Side-chain swaps in a minibinder against tubulin-specific chaperone A

The starting design is a helical minibinder of 92 residues that lays its first and third helices against tubulin-specific chaperone A from Saccharomycetales. All structures and outcomes described here are model predictions, untested by experiment.

Target sequence: MPPSTLEIKVNAIKRLTKERGIYAQEVKDQQAQVQALKDQDADVYEIKKQEEVLEEGQRMIPELEDKIATHRQALKEYLETYSGDEDVTEAKELVA

Starting binder sequence: SEALELMMLQAEDVIDALIEEAVDRLSEEQIEAEVKAVVMELFAAVADEVSAEEFEEAFRKFKKRMERLYRLYKRRRRRARARADDDDDDDD

Modelled complex:
């Protein structure tokens, strides 16, 4: 049975939120890695490479937050005219 | 293409779990093949609604996101190995 439009919209927000958490933890771990390399006086090129990885992860956070906000707004608007019989409890919590 | 992007987000969980579990066992090429297989299944579900050009663009973006996750999980495994080796007298 294919997922409903409501399920798709809910799952999109849940996936984006999970991904934000994945990158938040990676940023934390990568910050520690960069600092460890600096404390060890590692090769400057290697430190620069790891700083670029850190910056990539840091850019992901606001991008994911923007996508979450967009999808939350779309779900909120979808619920305003929803007349189906699916349980909307989780969807309403996501947009609350 | 909005419907396609939403469906690809759902597929991302499947690929995420695959990569996290298998990053040390599968080559990048094998993981790419799994990603392609999942995406082709999604395309079949929406084939009447999406042009080939739209699909190629969405697949390119999805592949890029999965490659980023692959590198992320590879780094996590490397860091975890380094922590485990700290308990021993020799890290050969």
């Amino acid at each position: 049975m294919p997922p409903s439009t409501l399920e798709i919209k809910v799952n999109a927000i849940k996936r984006l939120t999970k991904e934000r958490g994945i990158y938040a933890q990676e940023v934390k771990d990568q910050q520690a890695q960069v600092q460890a390399l600096k404390d060890q006086d590692a090769d400057v090129y290697e430190i620069k490479k790891q700083e670029e990885v850190l910056e990539e992860g840091q850019r992901m956070i606001p991008e994911l937050e923007d996508k979450i906000a967009t999808h939350r707004q779309a779900l909120k608007e979808y619920l305003e005219t929803y007349s189906g019989d699916e349980d909307v409890t989780e969807a309403k919590e996501l947009v609350a | 293409s909005e419907a396609l992007e939403l469906m690809m987000l759902q597929a991302e969980d499947v690929i995420d779990a695959l990569i996290e579990e298998a990053v040390d066992r599968l080559s990048e090429e094998q993981i790419e093949a799994e990603v392609k297989a999942v995406v082709m299944e999604l395309f079949a579900a929406v084939a009447d609604e999406v042009s080939a050009e739209e699909f190629e663009e969405a697949f390119r973006k999805f592949k890029k996101r999965m490659e980023r996750l692959y590198r992320l999980y590879k780094r996590r495994r490397r860091r975890a190995r380094a922590r485990a080796d700290d308990d021993d007298d020799d890290d050969d």

On binder helix 1, L6 rests against target I8, L9 lies on target A12, R15 and L16, and the acidic E12, D13 and D16 all form salt bridges with target R15. Helix 3 carries the opposite charge, with arginines pairing with target E19, E26 and E56. Between these arginines, binder L69 and L72 cover target Y23. Each mutant is compared with the parent, meaning the best design so far, and every swap is in the binder.

The first mutant is E12→D/D13→S/L72→E, which in the model appears to compromise binding severely. No reliable pose emerges, so the new contacts are unknown. The swaps shorten one partner of target R15, remove another's charge, and put an acid where leucine lay on target I22, Y23 and E26. Any of these could be responsible.

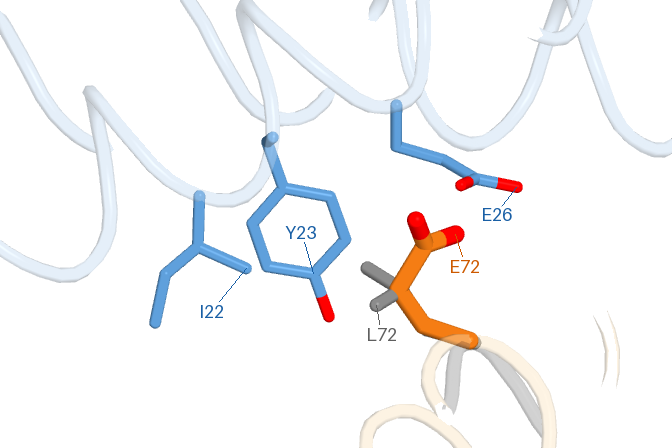
L72→E laid onto the parent's pose beside target I22, Y23 and E26, with the old side chain gray, the new one orange and target residues blue. Throughout, dashed lines are the polar contacts of just the one model drawn; the description keeps to bonds found in a majority of the models.

The Q10→R/E12→Q/R68→K change seems to hurt predicted binding badly. Position 10 remains marginal, while Q12 trades the salt bridge to target R15 for a hydrogen bond to target E19. K68 only grazes target Y23 and M60, where arginine packed against both and paired with target E56. Binder D13 also loses its salt bridge, so the damage spans both helices and cannot be assigned to one swap.

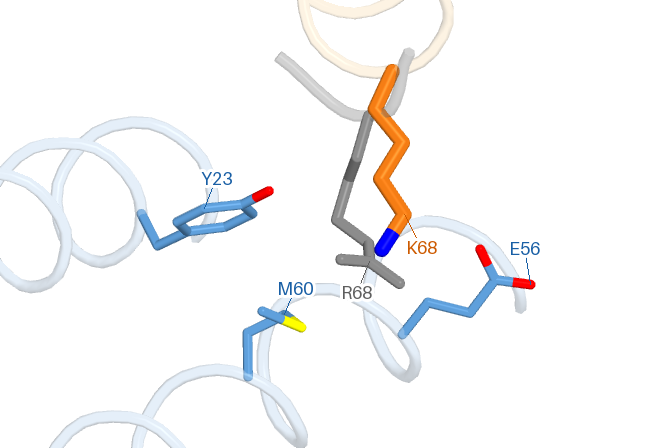
R68→K with target Y23, E56 and M60.

With R75→W, computed binding suffers greatly. The arginine paired with target E26 and touched target V53. Tryptophan lies against both and adds target Q30, but it has no charge to offer, which suggests that the salt bridge is worth more here than extra bulk.

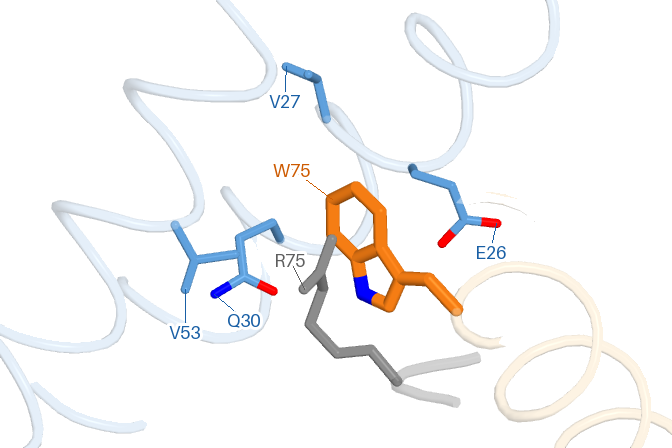
R75→W among target E26, V27, Q30 and V53.

In the model, L69→E appears to weaken binding. Leucine's contact with target Y23 gives way to a carboxylate near target E19, and binder L72 slips off target I22. Repulsion and lost nonpolar contact probably outweigh a new salt bridge between binder E5 and target K67.

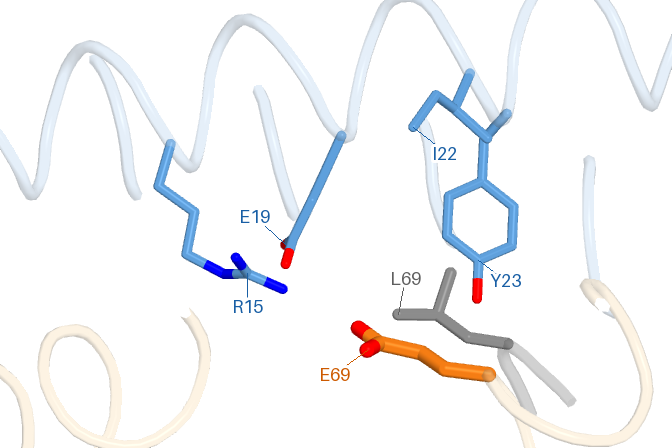
L69→E near target R15, E19, I22 and Y23.

The L72→K swap seems to do heavy damage to predicted binding, and the model finds no dependable pose. Although lysine could in principle pair with target E26, the leucine it replaces also lies on target I22 and Y23. Both charges have now fared poorly here, consistent with a site that needs a nonpolar side chain.

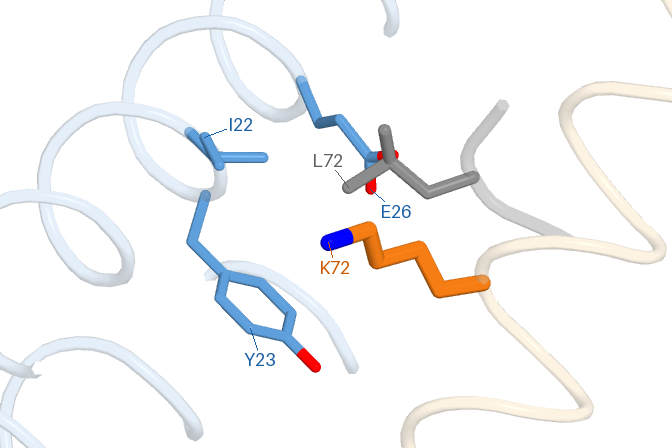
L72→K with target I22, Y23 and E26.

For L9→F, predicted binding falls sharply. The ring leaves leucine's place on target A12, R15 and L16 and settles against target I8 and H71, while binder R68 loses its salt bridge to target E56. Phenylalanine may be too bulky for the original site, shifting the whole binder.

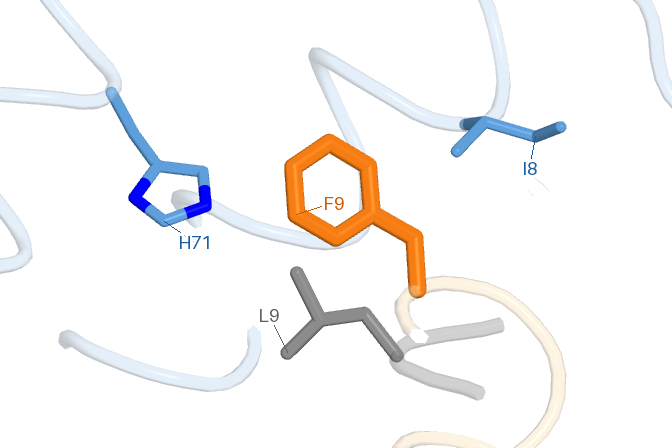
L9→F beside target I8 and H71, with the old binder laid onto the new pose.

According to the model, E12→K greatly compromises binding. Glutamate paired with target R15, albeit close to the like-charged target E19, whereas lysine makes no lasting contact. Binder L6 and L9 also lose earlier contacts. A positive charge facing target R15 is the likely difficulty.

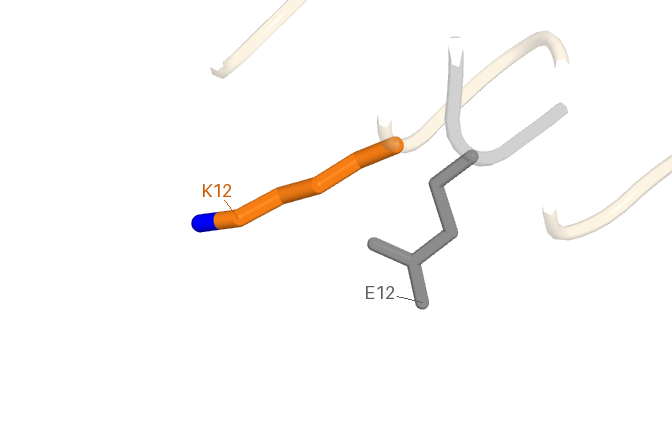
E12→K, with the old binder laid onto the new pose and no target residue close enough to draw.

The L6→F/L9→F/R79→M combination seems to hurt predicted binding severely. Both rings gather on target I8. Methionine keeps arginine's contact with target D29 but loses the salt bridge to target E26 and the hydrogen bond to target Q30. Since L9→F is damaging alone, little can be concluded about the other two swaps.

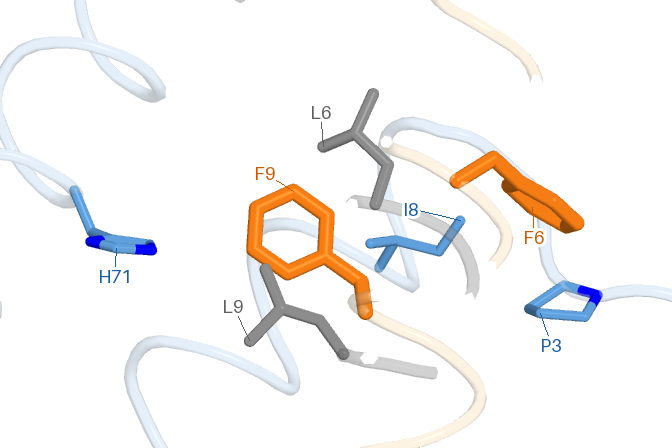
L6→F and L9→F near target P3, I8 and H71, with the old binder laid onto the new pose.

With E12→A/V14→A/R76→V, modelled binding drops steeply. Binder A12 still touches target R15 and makes a backbone hydrogen bond with it, but the salt bridge is gone. V76 touches target Q25, giving up arginine's bonds to target E26 and the backbone of target I22. Position 14 has no steady target contact before or after, although a smaller residue could alter the binder's own packing.

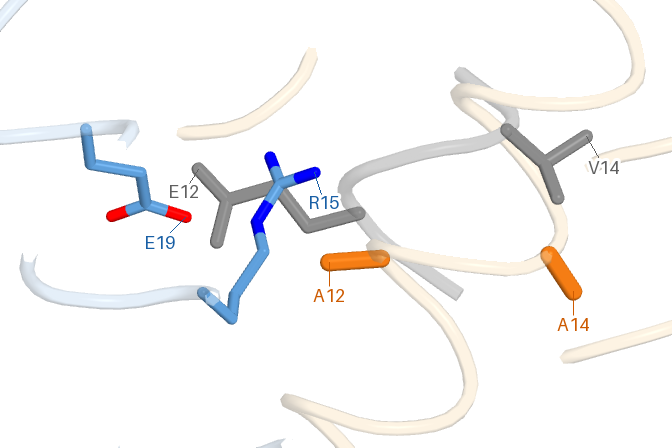
E12→A and V14→A, shown with target R15 and E19.

In the predictions, D16→M appears to boost binding. Methionine gives up aspartate's salt bridge to target R15 but stays packed against that residue. Helix 1 also resettles, bringing binder L6 onto target T5, L9 onto target I8 and Q10 onto target P3. With two other acids nearby, a third may be less useful than a flexible nonpolar chain along the arginine. This mutant becomes the parent.

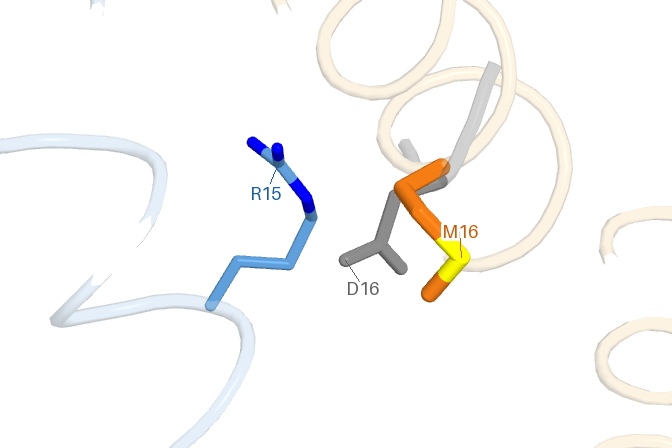
D16→M against target R15, with the old binder laid onto the new pose.

The L9→E/E12→A/R76→V change seems to help predicted binding. Where leucine touched target I8 and A12, E9 keeps the latter contact, forms a salt bridge and a backbone hydrogen bond with target R15, and hydrogen bonds to target H71. Binder A12 rests on target R15 without placing a charge near target E19. V76 only brushes target I22, on which arginine had packed, and binder M16 now reaches target K18.

E12→A and R76→V also belonged to a much poorer mutant, so context evidently matters. Plausibly E9 takes over the pairing that E12 provided, although no mutant isolates it. All three swaps join D16→M in the parent.

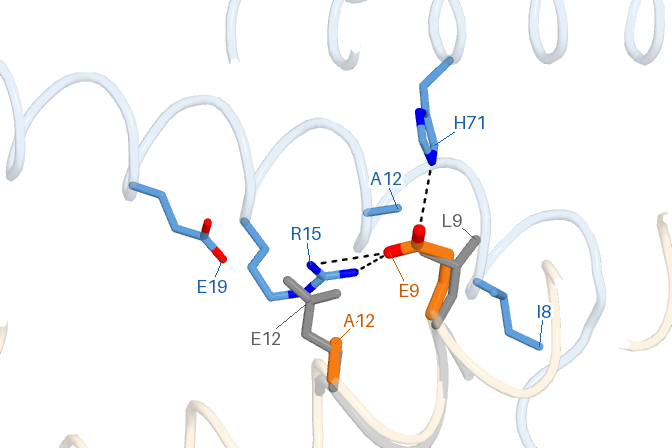
L9→E and E12→A with target I8, A12, R15, E19 and H71.

For A22→G/L26→K/Q30→E, computed binding declines. None of these positions steadily touches the target in either design, so contacts do not explain the result. Glycine in helix 1, or lysine replacing a loop leucine, might unsettle the binder's fold.

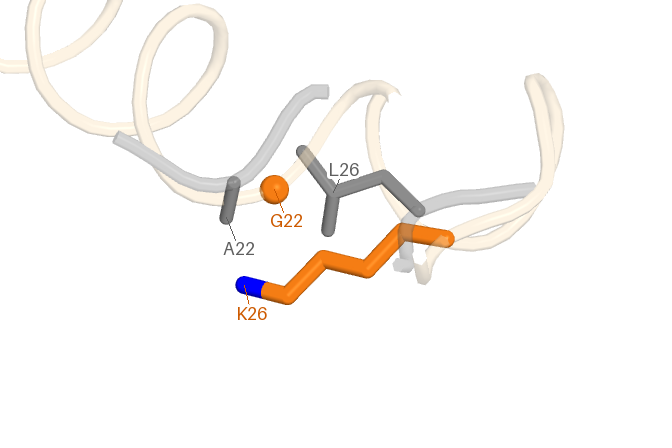
A22→G and L26→K, with no target residue close enough to draw.

In the model, R68→Y appears to weaken binding greatly. Tyrosine keeps arginine's packing on target E56 and M60 and adds target Y23, so the contacts alone do not account for the loss. Because lysine also featured in a poor mutant, arginine's combination of reach and charge may be what suits this site.

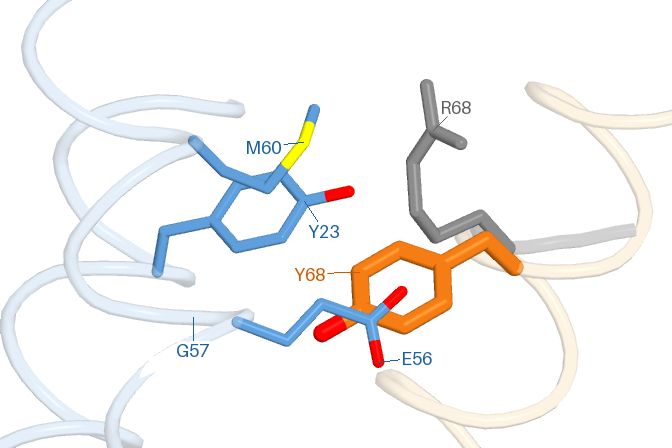
R68→Y with target Y23, E56, G57 and M60.

The A80→E swap seems to do essentially nothing to predicted binding. Neither side chain on this part of helix 3 makes lasting contact with the target, and the parent keeps its alanine.

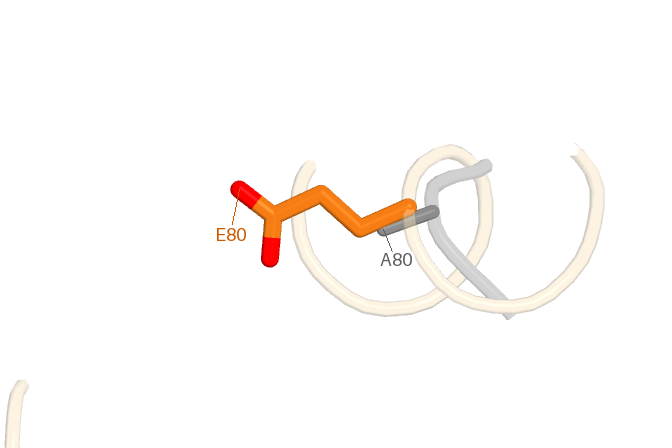
A80→E, with no target residue close enough to draw.

With E20→D, modelled binding suffers. In the parent, glutamate forms a salt bridge with target K18, which aspartate scarcely touches. Being one carbon shorter, it may hold that lysine less easily.

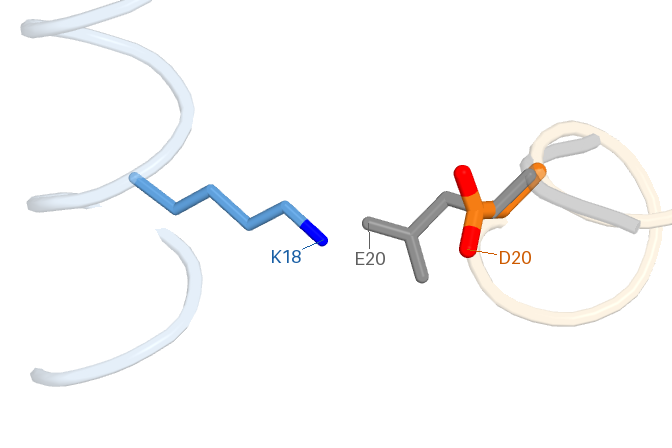
E20→D beside target K18.

By the model's account, E20→D/Q30→E/A44→Q also compromises binding. Here D20 does pair with target K18, so a broken bridge cannot be the whole explanation for aspartate's poor showing. The two helix 2 positions stay clear of the target, while binder L6, Q10 and R68 lose contacts with target K9, I8 and E56, respectively. The shorter acid may reach its partner at some cost to the pose.

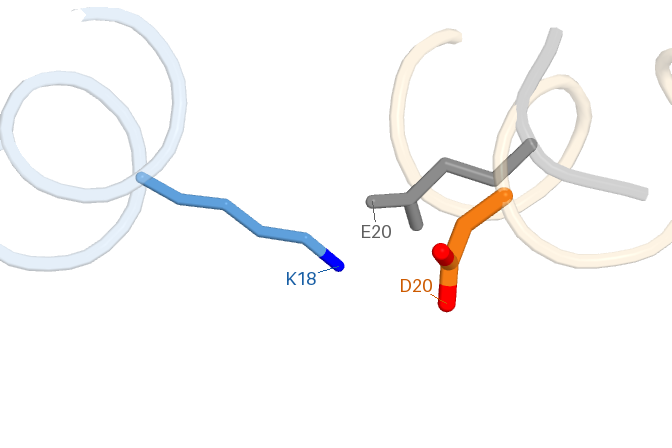
E20→D from the triple mutant, beside target K18.

The best design overall is therefore L9→E/E12→A/D16→M/R76→V. It has a confidently modelled interface and is predicted to bind far better than the starting design.

Final binder sequence: SEALELMMEQAADVIMALIEEAVDRLSEEQIEAEVKAVVMELFAAVADEVSAEEFEEAFRKFKKRMERLYRLYKRVRRRARARADDDDDDDD

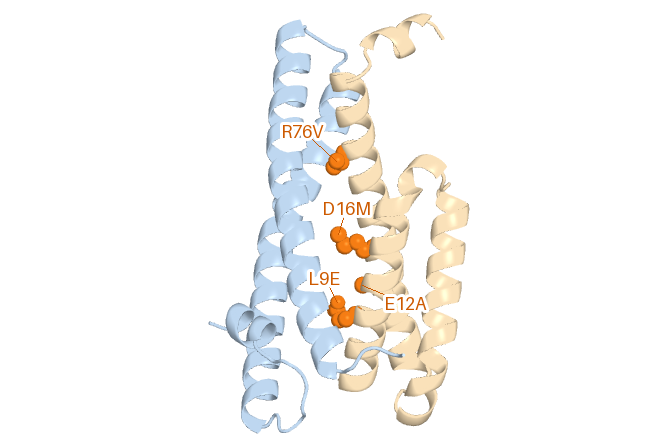
The final complex, with the target pale blue, the binder pale orange and side chains that differ from the start shown as orange spheres.

On helix 1, the predictions favor a mixture of acidic and nonpolar side chains around target R15. Binder E9 and D13 supply the salt bridges, a small residue at 12 is accepted in that setting, and methionine at 16 lies across target R15, K18 and E19. Glutamate is preferred to aspartate at 20, opposite target K18. Phenylalanine at 9 and lysine at 12 are disfavored.

On helix 3, the predictions favor leucines at 69 and 72, by the target patch around I22 and Y23, flanked by arginines facing target E19, E26, D29 and E56. Aromatic replacements for binder R68 and R75 are best avoided, as are an acid at 69 and a charge at 72. Even swaps away from the interface can lower predicted binding, so the rest of the scaffold also calls for care.